Substitutions in a minibinder against a HicB family antitoxin

The target is a HicB family antitoxin from a Bacillota toxin-antitoxin system.

Target sequence, possibly a single domain: MKTLDYYMGLNYKIEIVKDQTEGGYVLSVPELKGCLTCADNLEKGMELIKDAKKQWLMAALESKYQIMEPNALEDYSGQFKLRLPKSLHKDLAEKSKQEGISMNQYCLYLLSKNSSLPAENR

Starting binder sequence: SREVIRITKGNNTAYLIVIFRDGIFRLILILARRNPNTGEVKYSLLAVFITDNPKRARRHKARLIAQAEEDVN

Predicted structure:
């Protein structure tokens, strides 16, 4: 079982946006849903978002809520090189052109359709 | 100090916990959904908002109450 100190040591992203409505800044930890603060200056904002992260993680650990770790997909670039038989290559080029899309997009469609992985393209 | 606001509709209860300590307001929104057939309760952590500004705390408390009222439906 992982501890609060384990998660506090991970490199979660901090997102900072100017608050057009109330002034100042909104800080959030996007990988920890609902974890945010507002502050008039960034120095205070950084202190408060660290406290918010700690409180979020404490509540999640107490409730046995699953905690997302940062950069869960960082080990995967989303790219690899595939060598194809010439006849298959010709077939894919012709079918993608007929569909009016790139061969990459056509291959992505075929792979997504036949994979158990949810279709994620955003 | 510590305040707990409970909003219940049917098998769903939202808890808005408001903690003021050391000049910091901590607002925590938790949703409990009870399965009426098994009695099992599932908790969701919906928000953790922290500020040292009382005006912002009041505004966000009102926003979280409105969110809680919607989420228990």
């Amino acid at each position: 079982m992982k501890t609060l100190d384990y998660y506090m040591g991970l490199n979660y992203k901090i997102e900072i946006v100017k608050d057009q409505t109330e002034g100042g800044y909104v800080l959030s930890v996007p990988e920890l849903k609902g974890c945010l603060t507002c502050a008039d200056n960034l120095e205070k904002g950084m202190e408060l978002i660290k406290d918010a992260k700690k409180q979020w993680l404490m509540a999640a650990l107490e409730s046995k809520y699953q905690i997302m770790e940062p950069n869960a997909l960082e080990d995967y670039s989303g790219q690899f090189k595939l060598r194809l038989p010439k006849s298959l290559h010709k077939d894919l080029a012709e079918k993608s052109k007929q569909e009016g899309i790139s061969m990459n997009q056509y291959c992505l469609y075929l792979l997504s359709k036949n994979s158990s992985l949810p279709a994620e393209n955003r | 100090s510590r305040e707990v606001i409970r909003i219940t509709k049917g098998n769903n209860t939202a808890y808005l916990i408001v903690i003021f300590r050391d000049g910091i307001f901590r607002l925590i929104l938790i949703l409990a959904r009870r399965n009426p057939n098994t009695g099992e309760v599932k908790y969701s952590l919906l928000a953790v908002f922290i500020t040292d500004n009382p005006k912002r705390a009041r505004r966000h408390k009102a926003r979280l109450i409105a969110q809680a009222e919607e989420d228990v439906n």

The structures and binding effects described here are all inferred by computation, and none has been observed in an experiment.

Round 1 makes the substitution S44F on the binder's fourth strand, where serine only grazes target Tyr65. The variant ranks about level with the start, which remains the incumbent. Phenylalanine does pack against Tyr65, but the added contact brings no evident benefit.

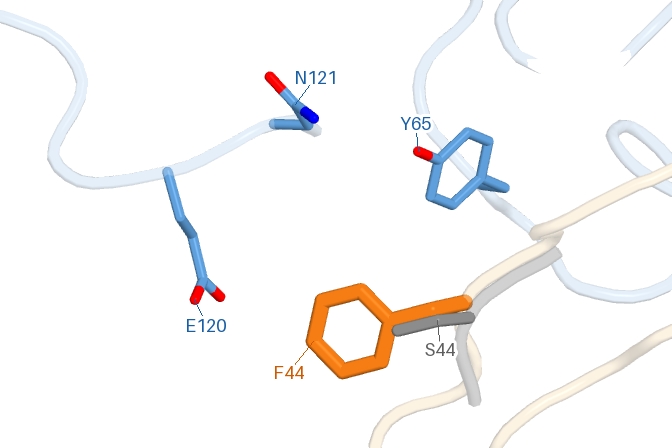
S44F, with the old side chain in gray, the new one in orange, and target Tyr65, Glu120 and Asn121 in blue. Only one of the repeated predictions is pictured each time, with dashes for its possible hydrogen bonds; the discussion ignores those that don't recur across predictions.

Round 2 tries I50V on the same strand. The isoleucine backbone hydrogen-bonds to target Leu36 and Thr37, while its side chain lies against Asp51, Ala52 and Gln55 of a target helix. This design ranks far better and becomes the incumbent. Valine keeps all of those contacts except Gln55. Both residues are beta-branched and suit a strand, so the likely difference is size: one carbon fewer may fit more easily against the helix.

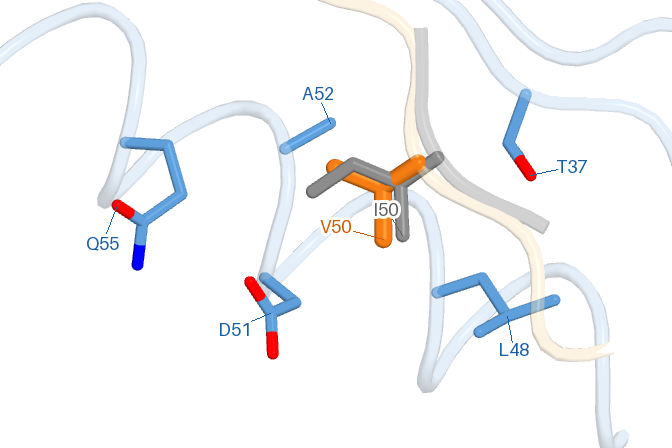
I50V among target Thr37, Leu48, Asp51, Ala52 and Gln55.

Round 3 returns with S44L to the serine that brushes target Tyr65. The ranking is essentially unchanged, and serine stays. Leucine packs against the tyrosine, while binder Arg56 loses a salt bridge to target Glu22. Two different hydrophobic residues have now reached this ring without reward.

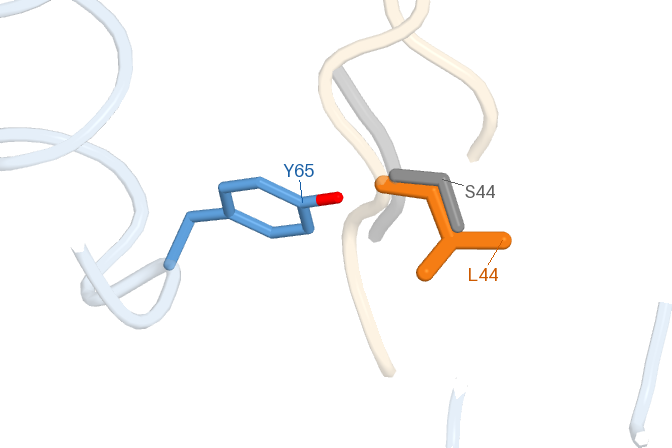
S44L beside target Tyr65.

In round 4, H60I replaces a histidine on the binder's helix that makes glancing contact with target Leu36. It ranks worse and is dropped. Isoleucine finds no lasting partner, binder Arg56 leaves target Ala39, and binder Tyr43 and Val48 pick up target Ser63 and Gln55, respectively. These shifts offer no clear explanation, though a beta-branched residue may sit poorly in the helix.

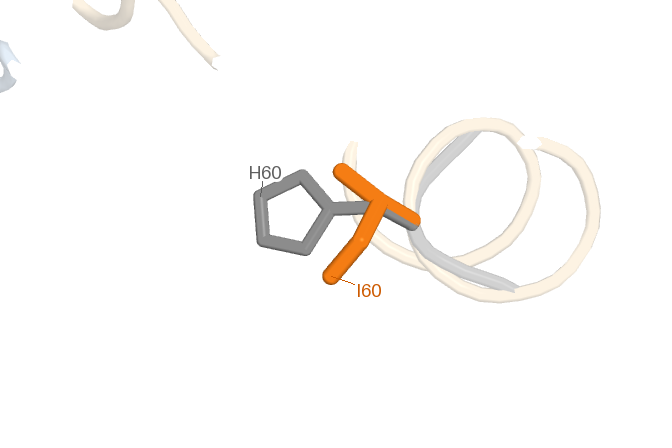
H60I, with the old binder laid onto the new pose and no target residue near enough to draw.

Round 5 puts I28M on the binder's third strand, where isoleucine just reaches target Ala59. The two designs rank about alike, so the incumbent stands. The longer methionine settles against Ala59, but binder Val-free position 45, still a leucine, loses target Ala60 and Tyr65, perhaps an even trade.

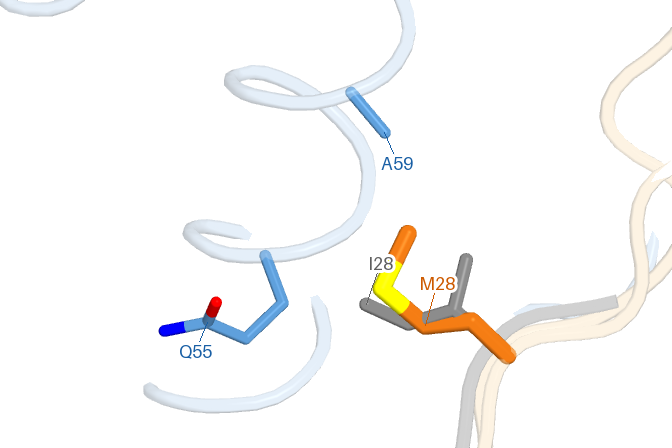
I28M near target Gln55 and Ala59.

Round 6 tests D71E at a helical position near the binder's C-terminus with no persistent target contact. The ranking hardly moves, and aspartate is retained. Glutamate carries the same charge and likewise stays clear of the target.

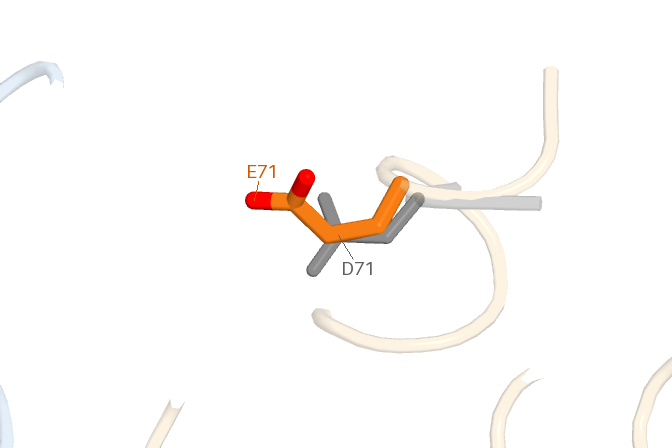
D71E, with no target residue close enough to show.

Round 7 makes R56L on the binder's helix. The arginine forms salt bridges with target Glu22 and Asp40, hydrogen-bonds to the backbone of target Gly23, and rests on target Cys38 and Ala39. The variant ranks about the same and is not adopted. Leucine merely skims Cys38, so that whole network appears dispensable, possibly because its polar bonds only just repay the cost of shedding water.

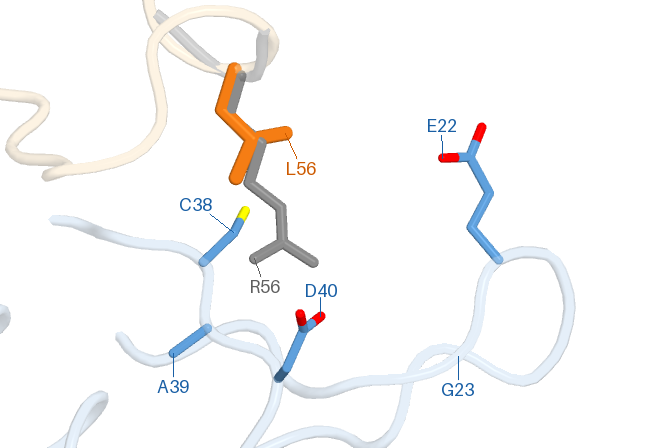
R56L with target Glu22, Gly23, Cys38, Ala39 and Asp40.

Round 8 introduces T51Q on the fourth strand, where threonine lightly touches target Thr37, Cys38 and Leu48. It ranks on a par with the incumbent, which stays. Glutamine adds a hydrogen bond to the Cys38 backbone, which may simply replace one made with water.

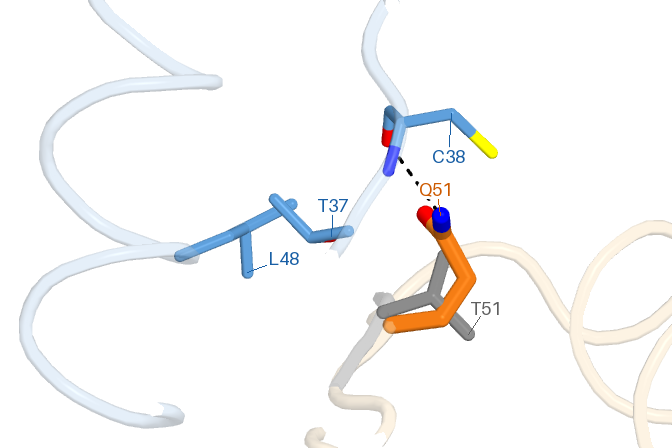
T51Q beside target Thr37, Cys38 and Leu48.

Round 9 combines F49M and R59M. Binder Phe49 lies across Leu36, Thr37 and Cys38 of a target strand, and Arg59, on the binder's helix, packs and pairs its charge with target Glu22. Together they rank far worse and are discarded. Both methionines keep the packing partners, but Glu22 loses its salt bridges to binder Arg59 and Arg56. New contacts from binder Val50 to target Leu48 and binder His60 to target Cys38 do not compensate. The missing ring, the missing charge or both could be responsible.

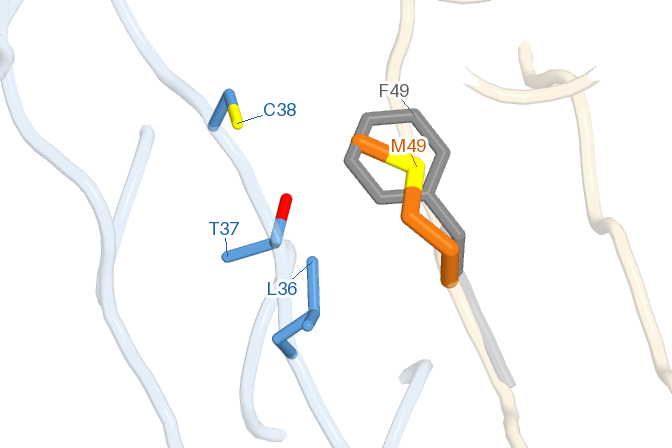
F49M against target Leu36, Thr37 and Cys38.

Round 10 brings I24F to the third strand, at an isoleucine in marginal contact with target Asp51. No real change in rank follows, and isoleucine stays. The ring spreads over target Glu47, Leu48 and Asp51, while binder Arg56 loses its bridge to target Glu22. Again, more contact alone is not enough.

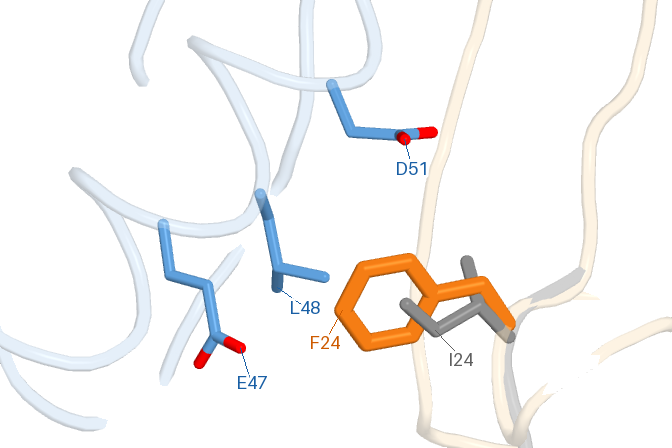
I24F alongside target Glu47, Leu48 and Asp51.

Round 11 pairs Y43V with K55R. The tyrosine, on the fourth strand, grazes target Ser63 and Tyr65, and the lysine, on the binder's helix, has no regular target partner. The pair ranks better, and both are carried forward. Valine touches the same residues just as lightly, while arginine forms a salt bridge with target Glu22. Either that pairing or the reduced bulk at position 43 might help, but neither is tested alone.

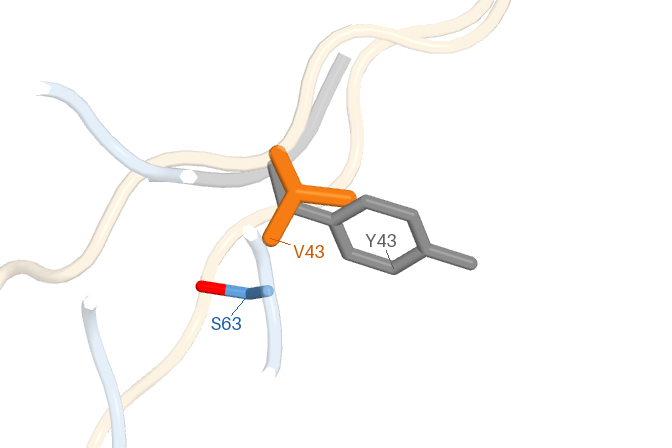
Y43V near target Ser63.

Round 12 places D52F in a binder loop, where aspartate forms a salt bridge with target Lys44. The result ranks worse, so aspartate remains. Phenylalanine packs against target Lys44 and Leu48 but cannot match the lysine's charge. Farther away, binder Leu45 loses target Trp56, Ala59 and Ala60, binder Leu46 takes over the first two, and binder Val43 gains target Tyr65. The charge pair may therefore help hold the whole strand in position.

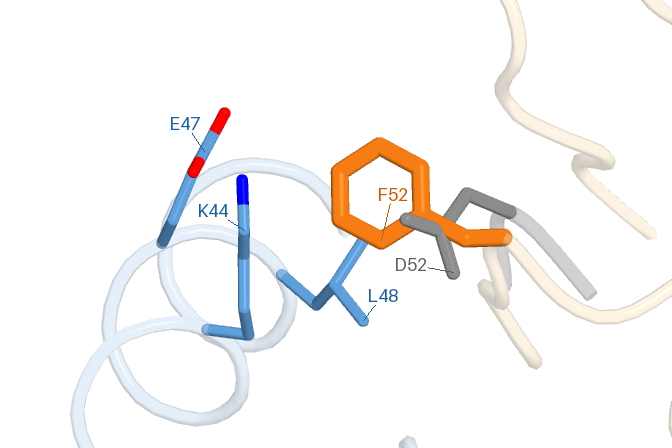
D52F with target Lys44, Glu47 and Leu48.

Round 13 makes L45V on the fourth strand, where leucine sits in a hydrophobic patch of target Trp56, Ala59, Ala60 and Tyr65. It ranks better and takes over as incumbent. Valine covers the same patch, and binder Ser44 and Ala47 now pack against target Tyr65 and Gly34, respectively, although binder Val50 gives up its backbone hydrogen bond with target Leu36. A shorter, strand-favoring side chain probably lets this stretch lie closer to the target.

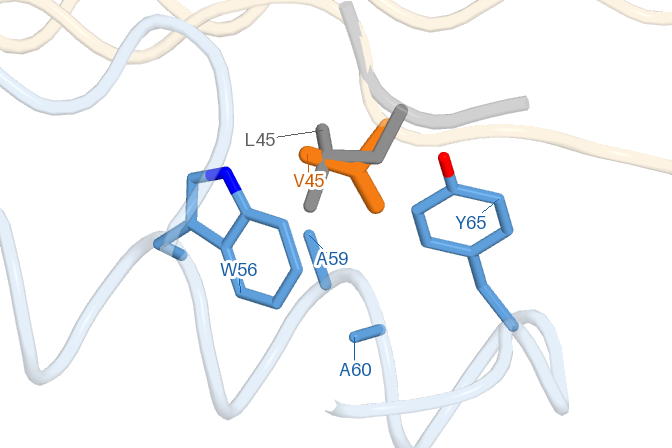
L45V among target Trp56, Ala59, Ala60 and Tyr65.

Round 14 changes two strand neighbors with A47Y and V48M. The alanine rests on target Gly34, while the valine pairs its backbone with target Gly34 and Leu36 and packs against target Ala52, Gln55 and Trp56. This combination ranks far worse and is set aside. Tyrosine adds contact with Leu36, methionine keeps valine's partners, and binder Val50 regains its Leu36 hydrogen bond. The contacts do not account for the drop, but either larger residue could crowd the paired strands.

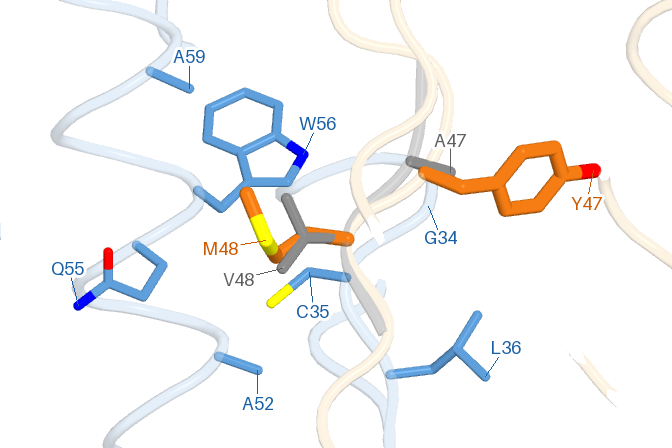
V48M and A47Y with target Gly34, Leu36, Ala52, Gln55 and Trp56.

Round 15 tries L46D and F49T on that strand. The leucine skims target Lys33 and Gly34, and the phenylalanine covers target Leu36, Thr37 and Cys38. The variant ranks worse, and neither substitution is kept. Aspartate gains a salt bridge to Lys33 and binder Val50 recovers its Leu36 hydrogen bond, but threonine reaches only Leu36. Losing the ring would fit both this result and round 9, though each involves a second substitution.

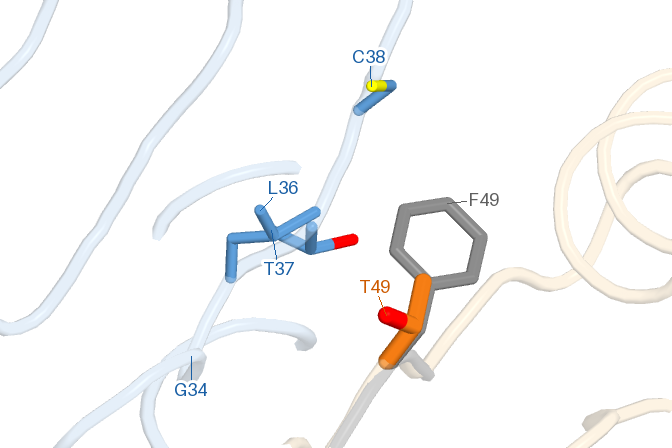
F49T beside target Gly34, Leu36, Thr37 and Cys38.

Round 16 applies R56F to the helix arginine that contacts target Glu22, Gly23, Cys38, Ala39 and Asp40. The ranking holds roughly steady, leaving arginine in place. Phenylalanine packs only against Cys38, joined there by binder His60. As with leucine, this position seems not to need its charge.

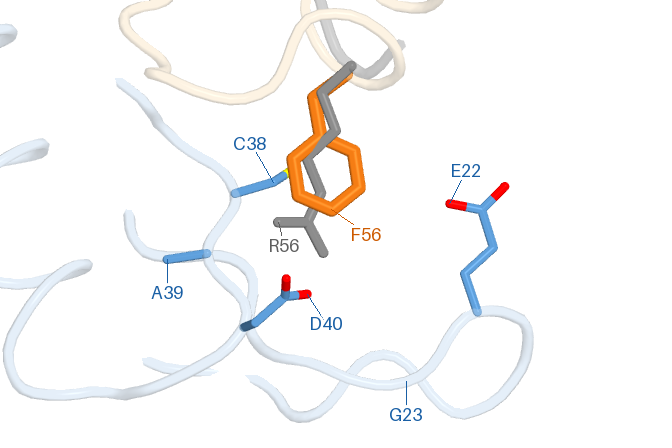
R56F with target Glu22, Gly23, Cys38, Ala39 and Asp40.

Round 17 combines A47L, at the strand alanine resting on target Gly34, with D52Y, at the loop aspartate paired with target Lys44. The design ranks far worse and is rejected. Leucine contacts target Leu36 instead of Gly34, tyrosine exchanges the salt bridge for a hydrogen bond to target Glu47 and packing with target Leu48, and binder Arg56 leaves target Ala39. Round 12 suggests that replacing the aspartate is costly, and bulk at position 47 may add to the cost.

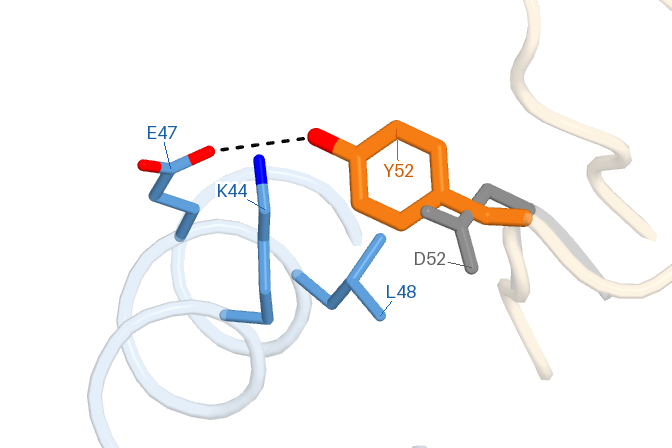
D52Y near target Lys44, Glu47 and Leu48.

The best design overall is that of round 13, carrying Y43V, L45V, I50V and K55R. It ranks far better than the start, and its interface is predicted with confidence.

Final binder sequence: SREVIRITKGNNTAYLIVIFRDGIFRLILILARRNPNTGEVKVSVLAVFVTDNPRRARRHKARLIAQAEEDVN

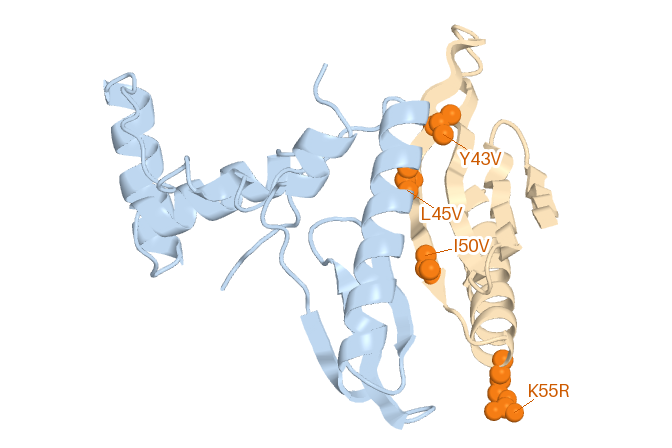
The final complex, with the target in pale blue, the binder in pale orange and the side chains that differ from the start as orange spheres.

For this target, the predictions favor a binder strand that pairs its backbone with target Gly34 and Leu36 and presents compact hydrophobic side chains to the adjacent target helix. The clearest preferences are valine over isoleucine at binder position 50, facing target Asp51 and Ala52, and valine over leucine at 45, on the patch around target Trp56. They also favor binder Asp52 opposite target Lys44. Binder Ala47, Val48, the aromatic Phe49 and the positive Arg59 beside target Glu22 look worth keeping, although that evidence comes from paired substitutions. The same caution applies to binder Val43 and Arg55, whose salt bridge from round 11 is not among the final contacts.

The predictions argue against enlarging binder positions 47 and 48 together, an aromatic residue at 52, and isoleucine at 60. Extra contacts from positions 24, 28, 44 and 51 bring no expected gain in binding, and position 56 tolerates leucine or phenylalanine. A close fit along the strand appears to matter more than added contact around it.